# Substitutions in a minibinder for a beta-1,6-N-acetylglucosaminyltransferase

The target is a beta-1,6-N-acetylglucosaminyltransferase from Enterobacterales, possibly a single domain of it.

Target sequence: MKTAVMIQAHKNSKYICLLAKKNPDVNFYIHVDKKSQPTFDEISIQNISNITLLKERVNVYWGGYSQVIASLKLLSSALKNPNNQYFHLISGECFPIKSFNEIEQEWNASPESNYIESYFNKKN

Starting binder sequence: MSPRSIARIRPPPRRRSGGRRGLSRRVLRRGRRAVLEDPDLRLSASAARAFLRALSSAFAAASDDDGWMLSLRLPPAD

Folding the sequences together gives this model.
Amino acid sequence: MKTAVMIQAHKNSKYICLLAKKNPDVNFYIHVDKKSQPTFDEISIQNISNITLLKERVNVYWGGYSQVIASLKLLSSALKNPNNQYFHLISGECFPIKSFNEIEQEWNASPESNYIESYFNKKN
Amino acid sequence: MSPRSIARIRPPPRRRSGGRRGLSRRVLRRGRRAVLEDPDLRLSASAARAFLRALSSAFAAASDDDGWMLSLRLPPAD
Repeated sequence: MKTAVMIQAHKNSKYICLLAKKNPDVNFYIHVDKKSQPTFDEISIQNISNITLLKERVNVYWGGYSQVIASLKLLSSALKNPNNQYFHLISGECFPIKSFNEIEQEWNASPESNYIESYFNKKN
Repeated sequence: MSPRSIARIRPPPRRRSGGRRGLSRRVLRRGRRAVLEDPDLRLSASAARAFLRALSSAFAAASDDDGWMLSLRLPPAD
């Protein structure tokens, strides 16, 4: 397993759990906003083997240092597994159009990698 | 153990509403310090700067309810 997906989440526990179950060869690392304890509990009770649910959490506010802290906690956790080489940091609202493997293959096939950004929800 | 470099960063595409600001210079400085002080990250100063710039770009391109993604490739650990 060489792929880490790191998720900054505040809701969507069912989607996150489904994503992890559909991608058993991917290592998932989840930071749930400290303000969102029900989402944390909903993921924790599922005991999904390829999810690492971060216990050290912060309150997350958009555009602030708290988003940097959450991102660094996720990256630090994912780097503890020396097998991880590809790291995808996503929001809990991200719904990838392509599999992570397809994205990685496209990245490696091109000297100038293209970014694929997926949005599954629109604001308002 | 040598600090890790970032082999590639795939920044998100820029949105048309580019009037949104990314992370402030103060937040970026705090972030770089936090990266260099975290023994688990072991990123070089240049890798830390590149990562935080990519984060700032991702946050500038998206809103709080938008999906966003940032991808990186790191060399294997020693």

Every structure and outcome here comes from a prediction model, and no binding has been measured.

Trial 1. The starting binder, our first working design, receives P12T/L74I. Loop residue P12 has no steady target contact, while L74, just past the second strand, rests on target L79 and F87 and pairs backbones with target Q85. According to the structural model, P12T/L74I decreases binding, so it is dropped. I74 retains those contacts and T12 makes none, but the binder shifts and its D38 and D40 lose hydrogen bonds to target S76. Either substitution could be responsible.

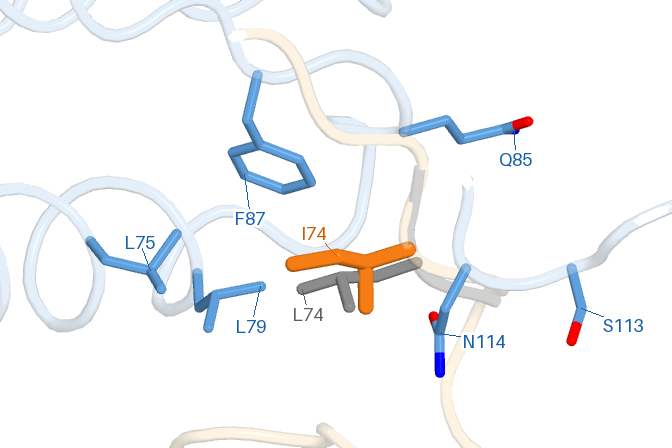
L74I, with the old side chain gray, the new one orange, and target residues including L79, Q85 and F87 blue. In every panel, a dashed line is a polar contact in that particular model; some don't hold up in repeat predictions, and the text doesn't count them.

Trial 2. R4L/V27L changes a loop arginine that grazes target L79 and a first-helix valine lying against target Y65. The variant's predicted interaction loses much strength against the working design, which stands. L27 still meets target Y65, L4 has no steady partner, and binder F59 leaves target W62. Lost charge or added bulk may be the cost.

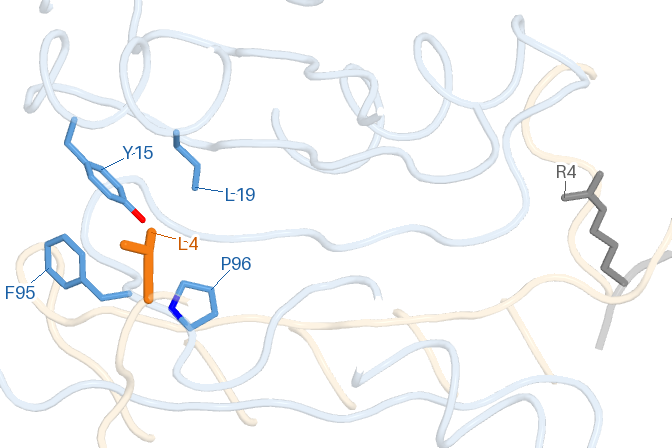
R4L near target Y15, L19, F95 and P96, with the old binder laid onto the new pose.

Trial 3. P13V modifies a loop proline with no lasting target contact, and predicted affinity holds about steady. The valine also finds no partner, which may explain the tolerance. It is not kept.

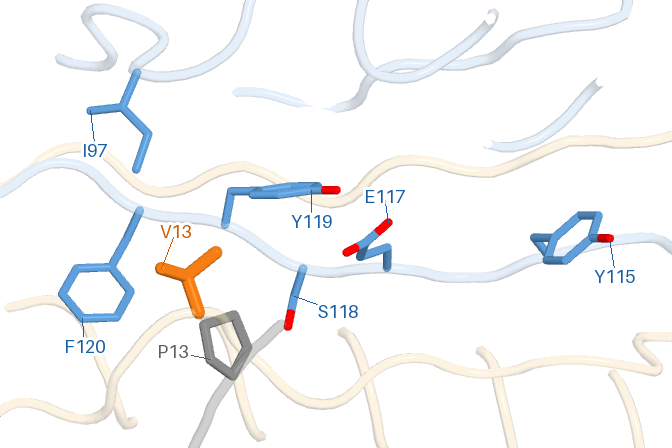
P13V with target residues including Y115, E117 and Y119.

Trial 4. G67P replaces the glycine just before the second strand, which brushes target S91, E93, C94 and E117 through Y119. In the model, binding is essentially unaffected, and glycine stays. Proline settles against target E93 and C94, so its rigid ring appears to fit without adding a net benefit.

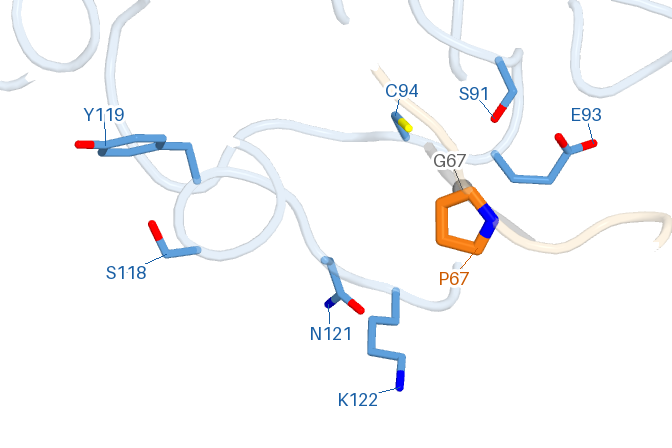
G67P with target residues including S91, E93 and C94.

Trial 5. P12F alone replaces the loop proline from trial 1, which has no steady partner. The modelled interaction loses strength against the working design, and proline stays. F12 makes no steady contact either, but the binder shifts, gaining backbone bonds to target E117 and Y119 while losing packing on target S76 and L79. Proline restricts backbone rotation, so it may help by shaping the loop.

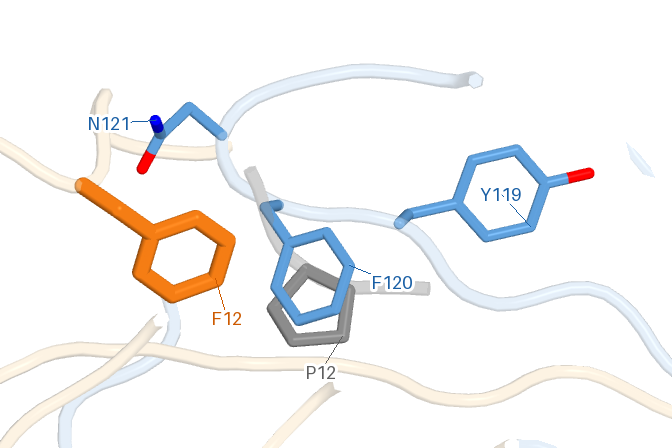
P12F near target Y119, F120 and N121, with the old binder overlaid on the new pose.

Trial 6. R8M/P11V alters first-strand R8, which lies against target W107 and hydrogen-bonds to its backbone, and loop residue P11, which has no steady contact. Predicted affinity rises, and this becomes the working design. M8 touches target W107 and P111, while V11 contacts target Y115 and pairs backbones with N114 and I116. Binder R10 gains hydrogen bonds to the target backbone at W107, S110 and S113. Unlike proline, valine has a backbone NH to donate, which plausibly helps, though the two substitutions cannot be credited separately.

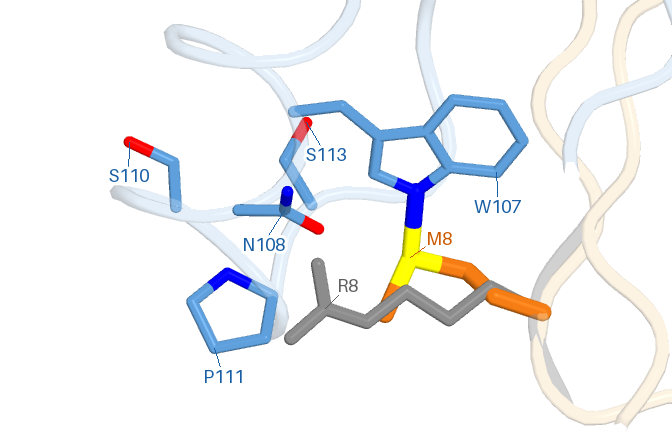
R8M with target W107, N108, S110, P111 and S113.

Trial 7. R4Y/P12R changes two loop residues: R4, now resting on target L79, and P12, which skims target Y115 and I116. According to the model, the pair decreases binding, so it is discarded. Y4 only grazes target L79, R12 only brushes target I116 through S118, and binder R10 loses its bond to target S113. All three replacements of P12 accompany predicted losses, consistent with a structural role for proline.

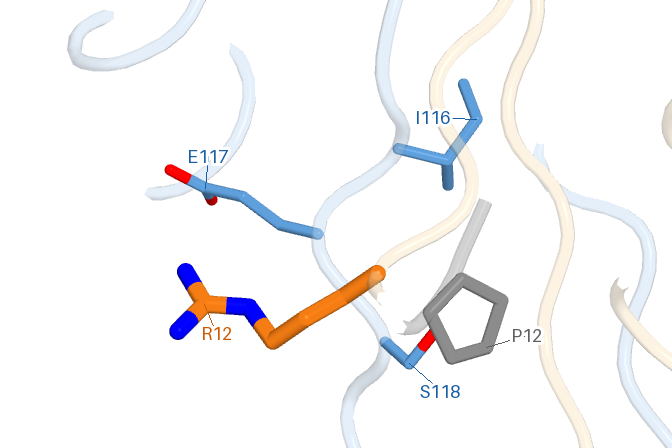
P12R with target I116, E117 and S118.

Trial 8. F51L shrinks a second-helix residue nestled against target L72, L75 and L89. The predicted interaction roughly keeps the strength of the working design, which retains F51. Leucine hardly reaches this patch, but new contacts elsewhere, including binder L52 against target V68, may compensate.

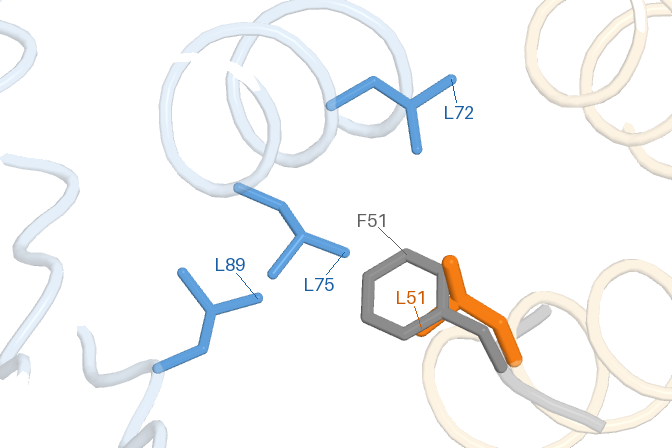
F51L with target L72, L75 and L89.

Trial 9. P13F/L41V modifies two loops, where P13 lightly touches target Y115 and I116 and L41 sits against target L75 and S76. Computed affinity changes little, and neither substitution is carried forward. F13 meets target I116, and V41 adds target L72 and L79 to its neighbors. Losses elsewhere, including binder R10's bond to target W107, may cancel these gains.

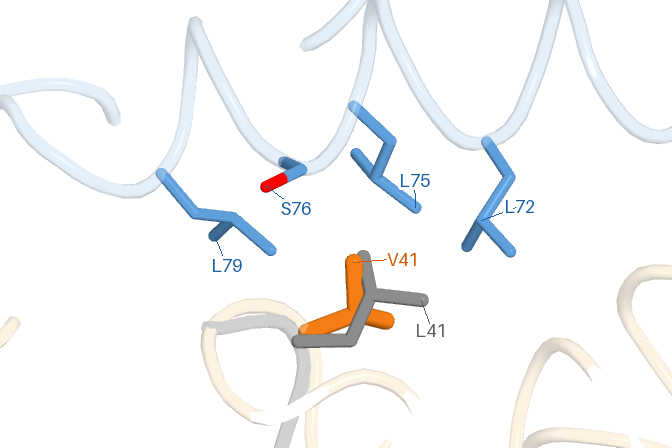
L41V with target L72, L75, S76 and L79.

Trial 10. L52V/D66N alters second-helix L52, which grazes target V68, and loop residue D66, which brushes target W62, S91 and E93. The model shows binding about unchanged, so the working design stands. V52 has no steady contact and N66 just reaches target N121. Both original side chains probably contribute little here.

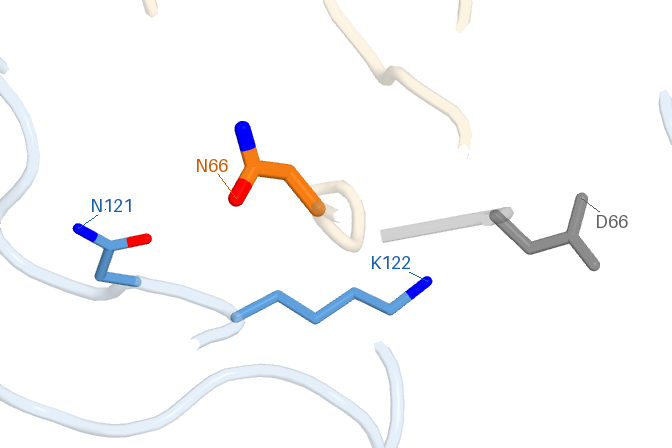
D66N near target N121 and K122, with the old binder superimposed on the new pose.

Trial 11. R4F/R10T replaces the loop arginine on target L79 and the first-strand arginine that hydrogen-bonds to the target backbone at W107, S110 and S113. The predicted interaction is far weaker than the working design's, and both arginines stay. F4 reaches target F87, T10 merely grazes target F120, and the binder shifts, pulling its M8 off target W107 and P111. Threonine is probably too short to replace arginine's hydrogen bonds, although R4F may share the blame.

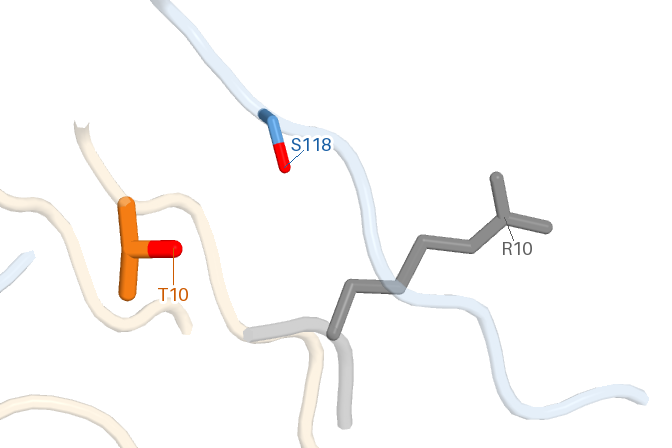
R10T near target S118, with the old binder laid onto the new pose.

Trial 12. M8E modifies the first-strand methionine lying against target W107 and P111. Predicted affinity rises, and E8 joins V11 in the working design. Glutamate gives up target P111 but stays against W107 and adds a hydrogen bond to it. A carboxylate can accept a bond from tryptophan's ring NH, a likely advantage over methionine.

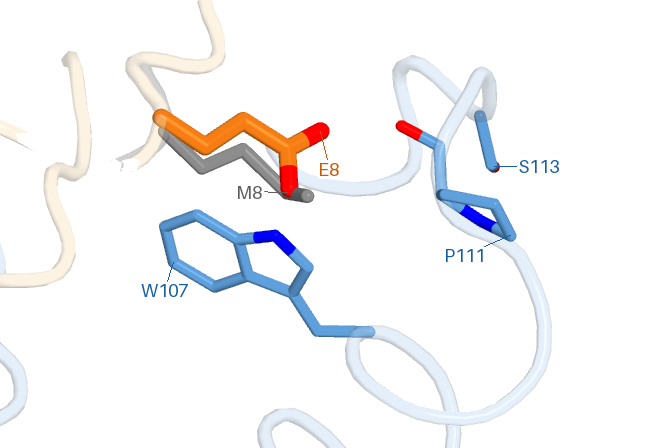
M8E with target W107, P111 and S113.

Trial 13. L72I changes a leucine in the binder's second strand that both leans on target F87 and pairs with its backbone. According to the model, binding is about the same, and leucine is retained. Isoleucine preserves both interactions, suggesting that either hydrophobic shape serves.

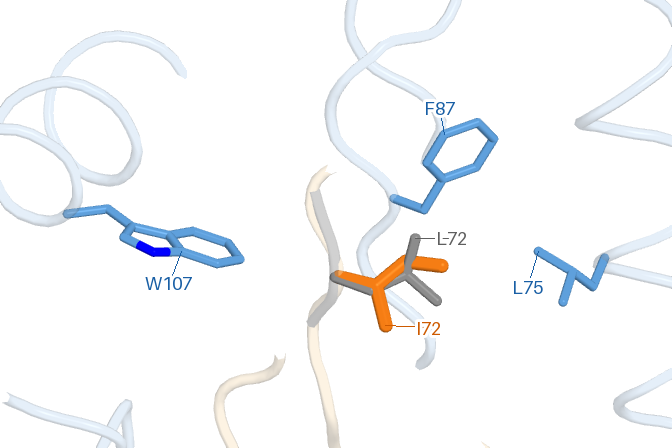
Binder L72I with target L75, F87 and W107.

Trial 14. D40E/L70Y lengthens a loop aspartate salt-bridged to target K80 and enlarges a second-strand leucine that touches target L89 and pairs with its backbone. The modelled interaction loses a great deal of strength, and the pair is rejected. Y70 keeps both interactions, while E40 touches target K80 without the salt bridge, and binder D38 loses its bond to target S76. A misplaced charge or crowding by tyrosine could explain the drop.

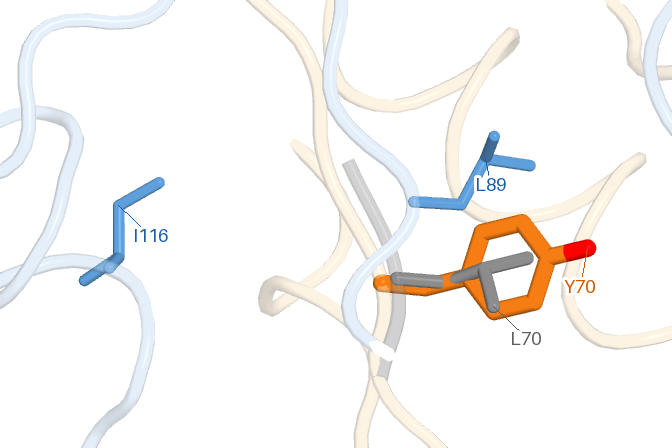
L70Y with target L89 and I116.

Trial 15. V11L/R30V modifies loop residue V11, by now only lightly touching target N114 and I116, and first-helix R30, which lies against target Y65. Predicted affinity falls sharply, so the working design stands. V30 has no steady contact, and L11 meets target G64, a different part of the site. Both the lost packing on tyrosine and an apparent loop rearrangement may contribute.

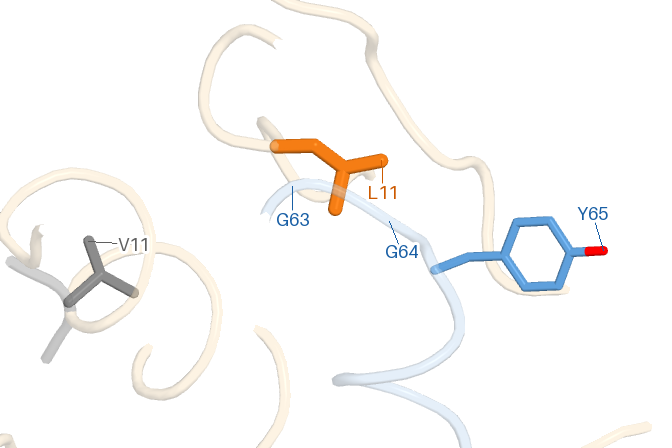
V11L near target G63, G64 and Y65, with the old binder overlaid on the new pose.

Trial 16. W68H replaces a second-strand tryptophan that fits among target Q8, W62, L89 and S91 and hydrogen-bonds through its backbone to S91. According to the model, W68H greatly decreases binding, and tryptophan stays. Histidine only grazes target L89, and even binder R10 loses bonds to target W107 and S113. The smaller, more polar ring probably cannot anchor the strand.

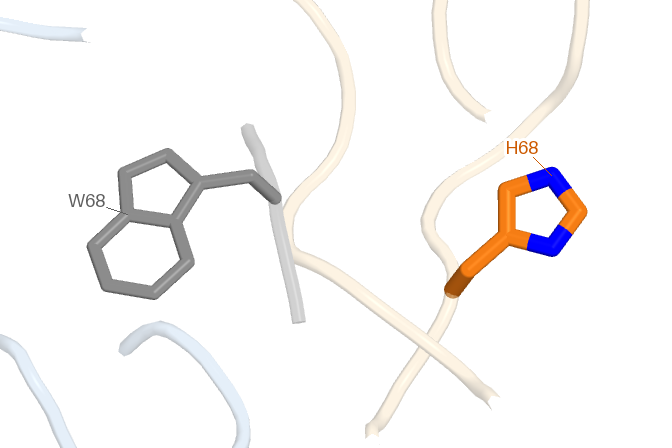
W68H, with no target residue close enough to be drawn.

The best predicted design comes from trial 12 and carries R8E/P11V relative to the start: MSPRSIAEIRVPPRRRSGGRRGLSRRVLRRGRRAVLEDPDLRLSASAARAFLRALSSAFAAASDDDGWMLSLRLPPAD

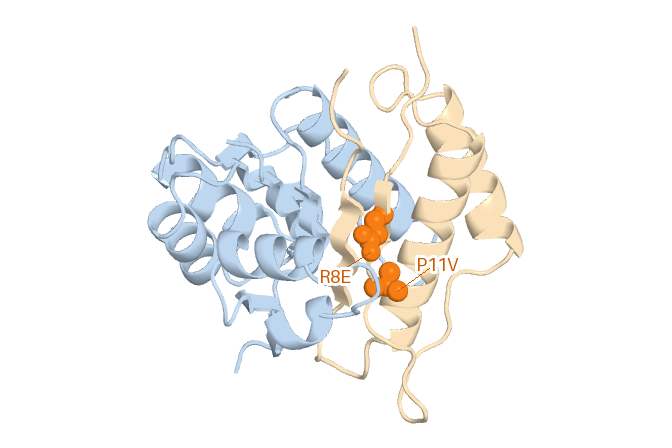
The final complex, with the target pale blue, the binder pale orange, and side chains that differ from the start as orange spheres.

The predictions favor a binder whose residues 68 to 74 pair backbones with target Q85, F87, L89 and S91. Tryptophan at binder position 68 is the clearest side-chain preference, while position 72 accepts leucine or isoleucine. Around target W107, they favor glutamate over methionine at binder position 8 and, on evidence from paired substitutions, a long hydrogen-bond donor like arginine at 10 and valine at 11.

Hydrophobic binder residues at 41 and 51 cover target L72 and L75 and tolerate somewhat smaller replacements. Binder V27 and R30 against target Y65, D40 against target K80, L70 against target L89 and R4 against target L79 look worth preserving, though each was changed only in a pair. The predictions argue against shrinking binder W68, shortening R10 or replacing P12, which seems to matter even when it makes little contact with the target.